# Reading a nanobody interface with adenosylmethionine decarboxylase

The target is adenosylmethionine decarboxylase, an enzyme of polyamine synthesis.

Target sequence: MFGPHLILDLYGCRKDKLRDKSYIKEFLEYLPNELGLTKISEAVVNYYKTPTPGISGFILISESHITVHTFIEEGYAAIDIFSCKEFDADLATKIISETFEPKKLERKLLNRGVHYPMSLRKAIQRNLRERVTYVVK

Starting nanobody: QVQLAETGGGLVQPGGARTLSCAASESISNFNAIGWYRQAPGKPRELVAEIINGRLILYGDSLKGRFTISRDNAANTVNLQMNNLAPEDTALYYCNAAVIRGGRTRQYWGQGTQVTVSS

In silico complex, binder last:
């Protein structure tokens, strides 16, 4: 398996937090350290005005990323953490919730690259076995 | 130094109910998050239920509807009501609390209380 991908949708967030560019930049710079993840870039954070005002930002970590997109008037934030290294998704959820103070949160945790680093030969053999398993007579 | 103490574990029949209690050495209102985790033998620890910022409640994906978390400010406890227990709920249940201040996070764990569901 390559690694986990945490996907968070935050509703009813504090709007002053969602519009604060430097607050979001500091969050992106700090979160990797709290999760034991290695930064490989500075955080990039930009305002946007259309279709609705918000802030988009990301930071690169080893072979992956953390991203934030805020929708200020809607009180909504979309956040994802993709990492090749395991991280405490529940701790990440606590930190993100404290940062943006949502009233409701939806969460998904996916395992990406389930067959990585499977060789081409092994991947082909696995696909053949799975097809035989699902053959309907 | 924050100390968390779990009580209420033990042996229970399938379909039974049980309430776990977590007592804290300081006011539970001081924590940004406080709740319950569990670990079954040979499995990773998983979230059961948690109260974040005194109002946001999260439940583990497969546990919603059977388990209820609440806090009792007068008793200074966080309680987990578990209903319709099944053998797959057998685990060591831990209280967890977190303080998040100035971008720093500190977590505290109890020693855990065993819940065993068997006929």
């Amino acid at each position: 398996m390559f690694g986990p991908h945490l996907i968070l949708d935050l509703y009813g967030c504090r709007k002053d937090k969602l519009r604060d560019k430097s607050y979001i930049k500091e969050f992106l710079e700090y979160l990797p350290n709290e999760l034991g993840l290695t930064k490989i870039s500075e955080a990039v954070v930009n305002y946007y005005k259309t279709p609705t005002p918000g802030i988009s930002g990301f930071i690169l970590i080893s072979e992956s990323h953390i991203t934030v997109h805020t929708f200020i008037e809607e009180g909504y934030a979309a956040i994802d953490i993709f990492s090749c290294k395991e991280f405490d998704a529940d701790l990440a959820t606590k930190i993100i919730s404290e940062t943006f103070e949502p009233k409701k949160l939806e969460r998904k945790l996916l395992n990406r690259g389930v067959h990585y680093p499977m060789s081409l030969r092994k991947a082909i053999q696995r696909n053949l076995r799975e097809r035989v398993t699902y053959v309907v007579k | 130094q924050v100390q968390l103490a779990e009580t209420g574990g033990g042996l229970v029949q399938p379909g039974g109910a049980r309430t776990l209690s977590c007592a804290a050495s300081e006011s539970i209102s001081n924590f940004n998050a406080i709740g319950w985790y569990r670990q079954a033998p040979g499995k990773p620890r998983e979230l059961v239920a948690e109260i974040i910022n005194g109002r946001l409640i999260l439940y583990g994906d497969s546990l919603k509807g059977r388990f209820t978390i609440s806090r009792d400010n007068a008793a200074n406890t966080v309680n987990l009501q578990m209903n319709n227990l099944a053998p797959e709920d057998t685990a060591l249940y831990y209280c967890n609390a977190a303080v998040i201040r100035g971008g720093r996070t500190r977590q505290y764990w109890g020693q855990g209380t065993q819940v065993t569901v068997s006929s």

Numbering is sequential along each chain, with no antibody scheme, and every mutation is in the nanobody. All structures and binding outcomes here are computed, not measured.

The starting nanobody sits against the helix spanning target D90 to E98. Nanobody A33, Y37, E50, N96, A98 and I100 surround target K94. CDR2 reaches the strand carrying target K104 and L105, while CDR3 meets target E34 on another helix.

## Design 1: I100N

What does I100N do in CDR3?

Prediction: Computed binding goes down sharply. The isoleucine lies against target K94, I95 and E98, whereas asparagine yields no reliable complex. A shorter, polar side chain probably covers these hydrocarbon surfaces poorly.

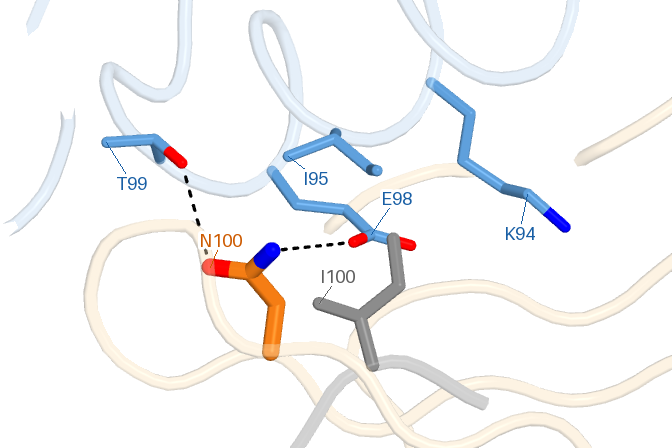
I100N beside target K94, I95, E98 and T99, with the old side chain gray, the new one orange and target residues blue. Here and below, any dashes link polar atoms that lie close in one sampled model; some don't hold up in repeat predictions, and the text doesn't count them.

## Design 2: R55S/G103R

How does the starting design respond to R55S in CDR2 with G103R in CDR3?

Prediction: The pair is predicted to improve binding. Serine gives up arginine's hydrogen bond to the backbone of target E101. Meanwhile, the new arginine rests on target Y30, which glycine only grazed. That added surface may outweigh the lost bond, though neither mutation is tested alone. Both carry forward.

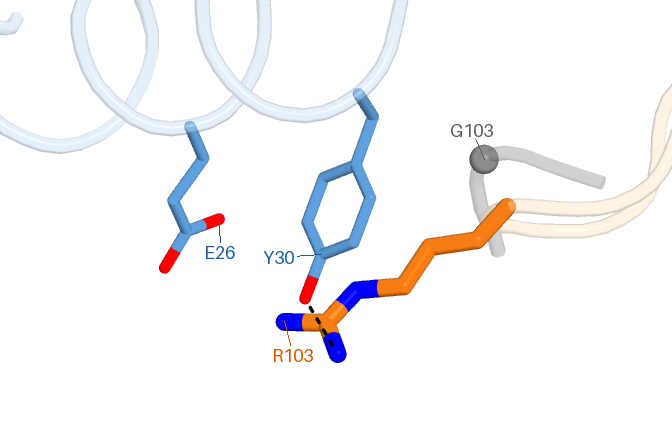
G103R with target E26 and Y30.

## Design 3: T105Y

What happens with T105Y in CDR3?

Prediction: Computed binding drops steeply. Threonine hydrogen-bonds to target E34 through both backbone and side chain. Tyrosine preserves the contact with target L91 but loses both bonds, suggesting that its ring is too bulky to let the loop approach E34. Nanobody L58 also leaves target L105.

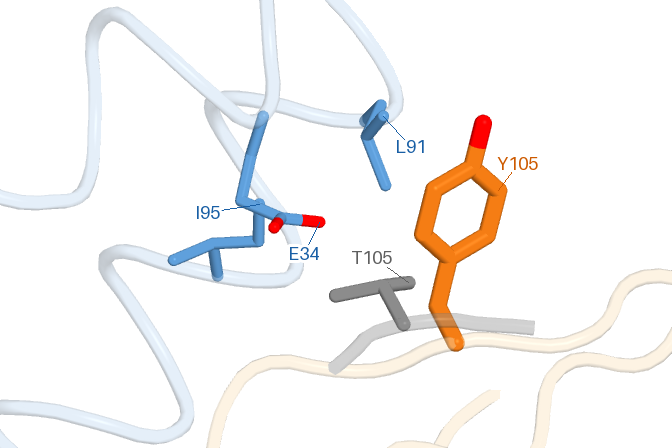
T105Y with target E34, L91 and I95.

## Design 4: T105S

What about T105S at the same position?

Prediction: Computed binding goes up. Serine keeps both bonds to target E34, and nanobody Q107 gains one to target D88. Some packing disappears: position 105 on target L91, I52 on target S97, and L58 on target L105. Removing a methyl while keeping the hydroxyl may let the loop settle better. T105S joins the best design so far.

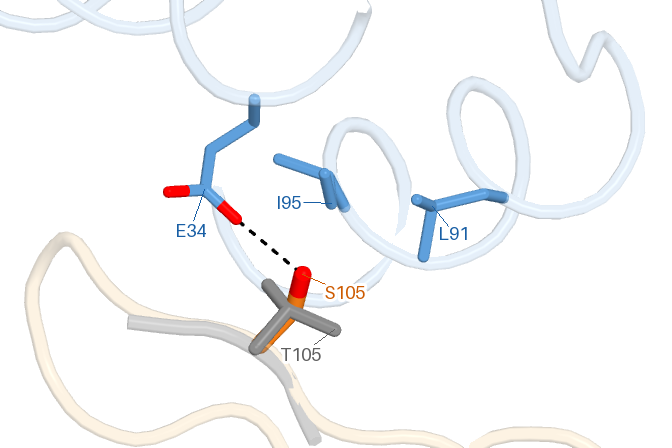
T105S with target E34, L91 and I95.

## Design 5: L58F

How does L58F fare in CDR2?

Prediction: It is predicted to diminish binding greatly, and the complex becomes uncertain. Leucine now only brushes target T93, L105 and R107, so lost contacts explain little. The rigid ring may simply lack room.

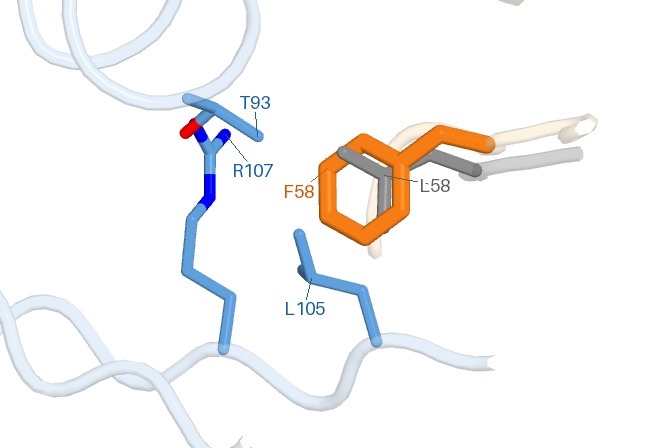
L58F with target T93, L105 and R107.

## Design 6: Q107N

What follows from Q107N in CDR3?

Prediction: Computed binding falls a long way. Glutamine hydrogen-bonds to target D88 and K94 and leans on L91; with asparagine, no dependable arrangement emerges. The same amide, one carbon shorter, probably cannot reach those partners.

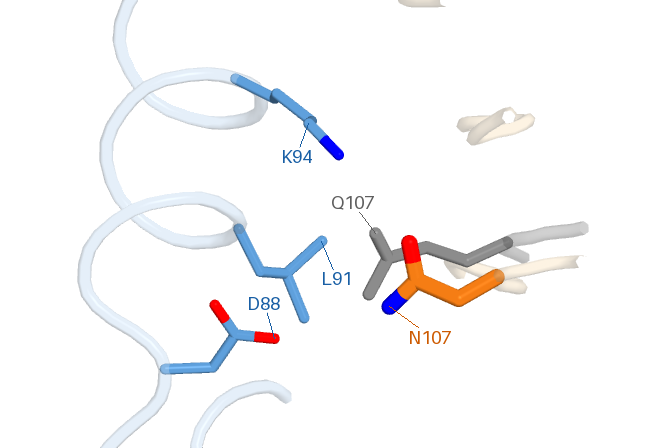
Q107N with target D88, L91 and K94.

## Design 7: L56M/S105G

What is the effect of L56M in CDR2 together with S105G?

Prediction: The combination is predicted to impair binding severely, leaving the nanobody's placement unresolved. Leucine had rested on target K104 and L105, and serine had bonded to target E34. Methionine is more flexible and glycine has no hydroxyl, but this design cannot separate their effects.

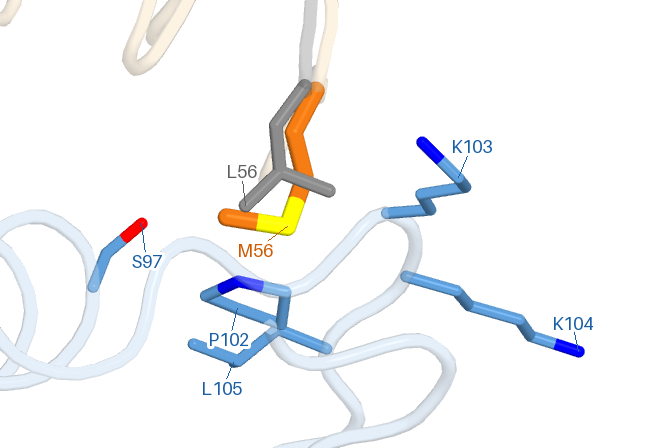
L56M with target S97, P102, K103, K104 and L105.

## Design 8: S105G

What does S105G do alone?

Prediction: Computed binding goes down heavily, again without a trustworthy complex. Glycine removes the side-chain bond to target E34 and probably loosens the loop. This mutation could account for design 7 by itself, so the effect of L56M remains unknown.

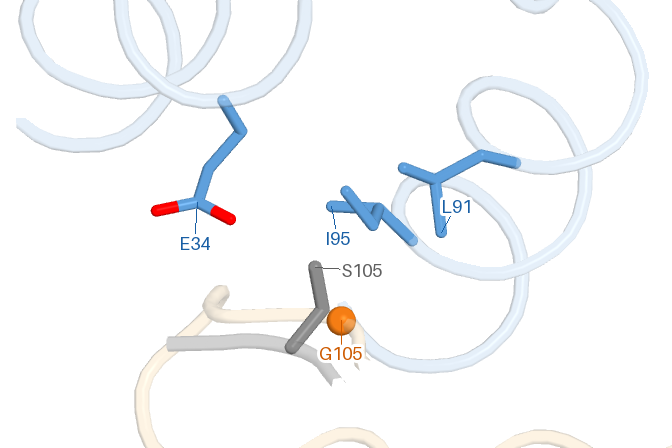
S105G with target E34, L91 and I95.

## Design 9: L58M/R103Q

How do L58M and R103Q behave together?

Prediction: They are predicted to diminish binding substantially. Methionine gains contact with target L105, and glutamine lies against target F27, Y30 and I95. However, the salt bridge that R103 now makes with target E26 disappears, as do nanobody A98's contact with target K94 and Q107's bond to target D88. Extra packing apparently fails to offset these losses, though either mutation could be responsible.

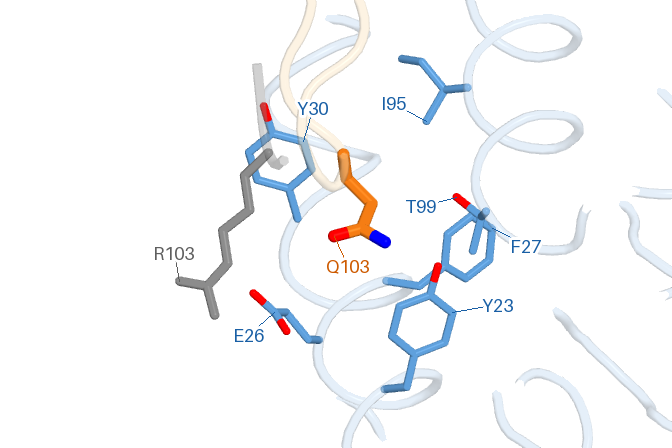
R103Q with target Y23, E26, F27, Y30, I95 and T99.

## Design 10: I52L

What changes with I52L in CDR2?

Prediction: It is predicted to boost binding. Isoleucine only skims target T93 and S97, while leucine settles against K94 and S97. Neighboring nanobody N53 also gains hydrogen bonding to target S97. Moving the branch outward seems to fit the helix better, and I52L is kept.

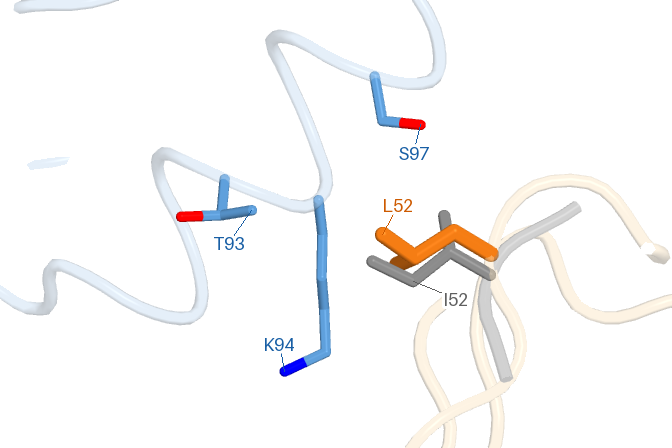
I52L with target T93, K94 and S97.

## Design 11: N96Q/I100Y

What comes of N96Q/I100Y in CDR3?

Prediction: Computed binding declines steeply, and no convincing complex forms. Asparagine had hydrogen-bonded to target K94, while isoleucine covered K94, I95 and E98. Both replacements are larger and may crowd the helix; their separate effects are unknown.

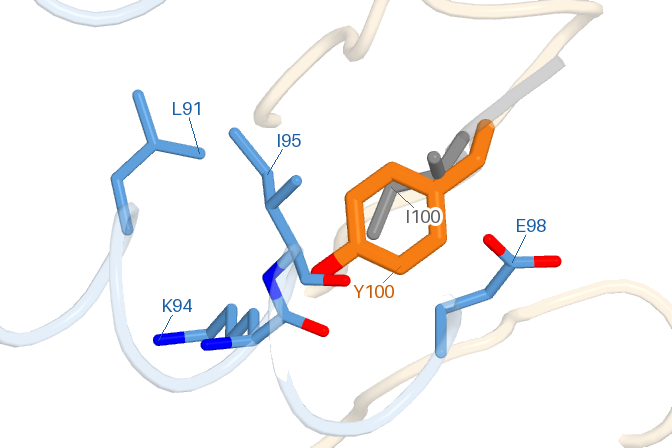
I100Y with target L91, K94, I95 and E98.

## Design 12: N32Y

How does N32Y work out in CDR1?

Prediction: It is predicted to impair binding strongly, with no reliable docking. Asparagine hydrogen-bonds to target E98. Tyrosine can also donate a bond, but its hydroxyl sits beyond a large ring, probably out of position.

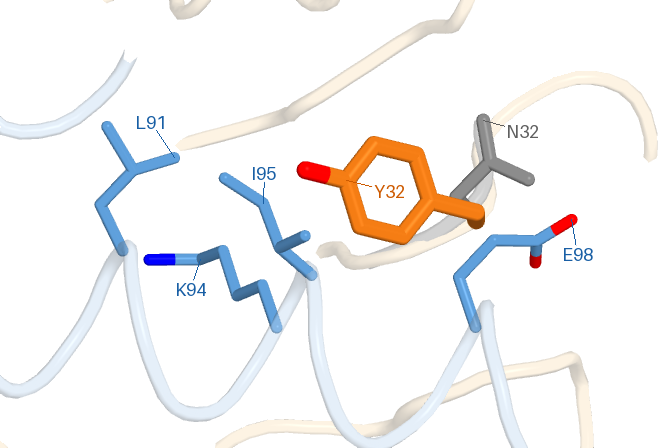
N32Y laid onto the earlier design's pose, with target L91, K94, I95 and E98.

## Design 13: N53L

What does N53L bring to CDR2?

Prediction: Computed binding goes down markedly. Asparagine bonds to both the backbone and side chain of target S97. Leucine instead presses against target S97, E98 and E101, and the nanobody shifts. L52 leaves target S97, L56 leaves target K104, and Q107 loses its bond to target K94. The amide seems to help align the whole interface.

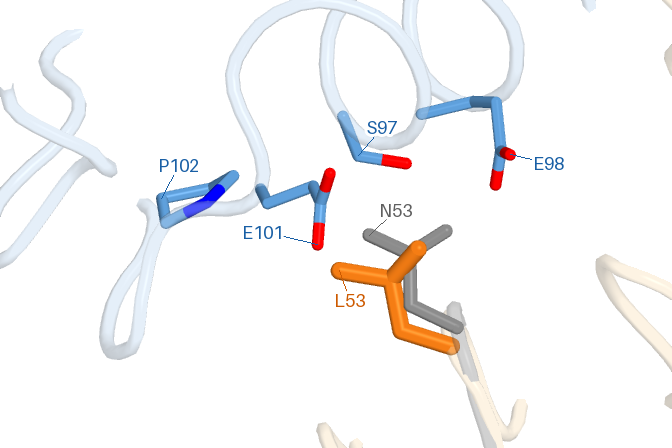
N53L with target S97, E98, E101 and P102.

## Design 14: N32F/L52E

What results from N32F in CDR1 with L52E in CDR2?

Prediction: The pair is predicted to diminish binding drastically, leaving the binding mode unclear. Phenylalanine cannot reproduce asparagine's bond to target E98, and glutamate puts a charge where leucine fitted against target K94 and S97. Either could be costly, even with a lysine nearby to pair with the acid.

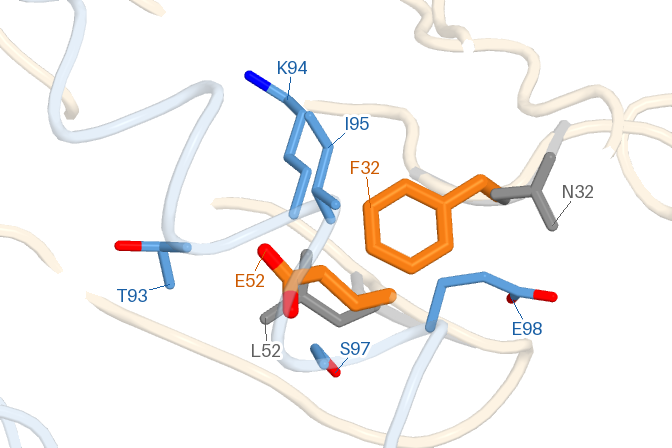
L52E and N32F laid onto the earlier design's pose, with target T93, K94, I95, S97 and E98.

## Design 15: S105N/Q107V

How does S105N/Q107V fare in CDR3?

Prediction: Computed binding drops considerably. Asparagine keeps serine's current contact with target I95 and bonds to target Y30 and E34, but the loop's backbone bond to E34 is lost. Valine forfeits glutamine's bonds to target D88 and K94 and scarcely reaches L91. That loss echoes design 6, although S105N may contribute too.

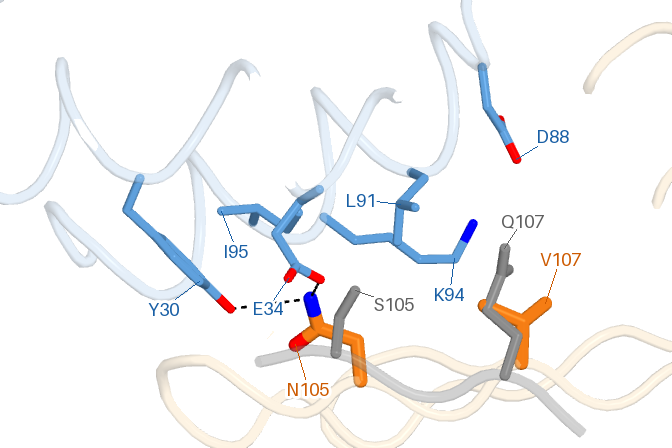
S105N and Q107V with target Y30, E34, D88, L91, K94 and I95.

## What this target wants from a binder

The best overall is design 10, carrying I52L/R55S/G103R/T105S. Its interface is confidently modelled, and its predicted binding is far better than the starting design's.

Final nanobody: QVQLAETGGGLVQPGGARTLSCAASESISNFNAIGWYRQAPGKPRELVAEILNGSLILYGDSLKGRFTISRDNAANTVNLQMNNLAPEDTALYYCNAAVIRGRRSRQYWGQGTQVTVSS

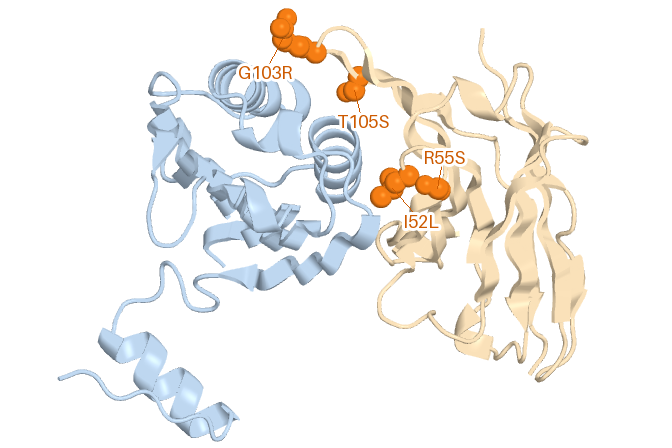
The whole final complex, with the target pale blue, the nanobody pale orange and side chains that differ from the start as orange spheres.

The predictions favor a close fit around target K94. Nanobody E50 supplies a salt bridge, Y37, N96 and Q107 supply hydrogen bonds, and A33, L52, A98 and I100 supply aliphatic packing. Of these, A33, Y37, E50 and A98 are never varied, so their roles rest on modelled contacts alone.

Around this core, the predictions favor polar groups with the right reach: asparagine at nanobody 32 for target E98, asparagine at 53 for target S97, serine at 105 for target E34, and glutamine at 107 for target D88. Arginine at 103 appears to suit target E26 and Y30, and leucine at 56 rests on target K104, though neither is tested in isolation.

They disfavor aromatic rings at nanobody 32, 58 and 105, asparagine at 100 or 107, glycine at 105, and leucine at 53. Added packing is a poor bet here when it costs a well-placed hydrogen bond network or salt bridge.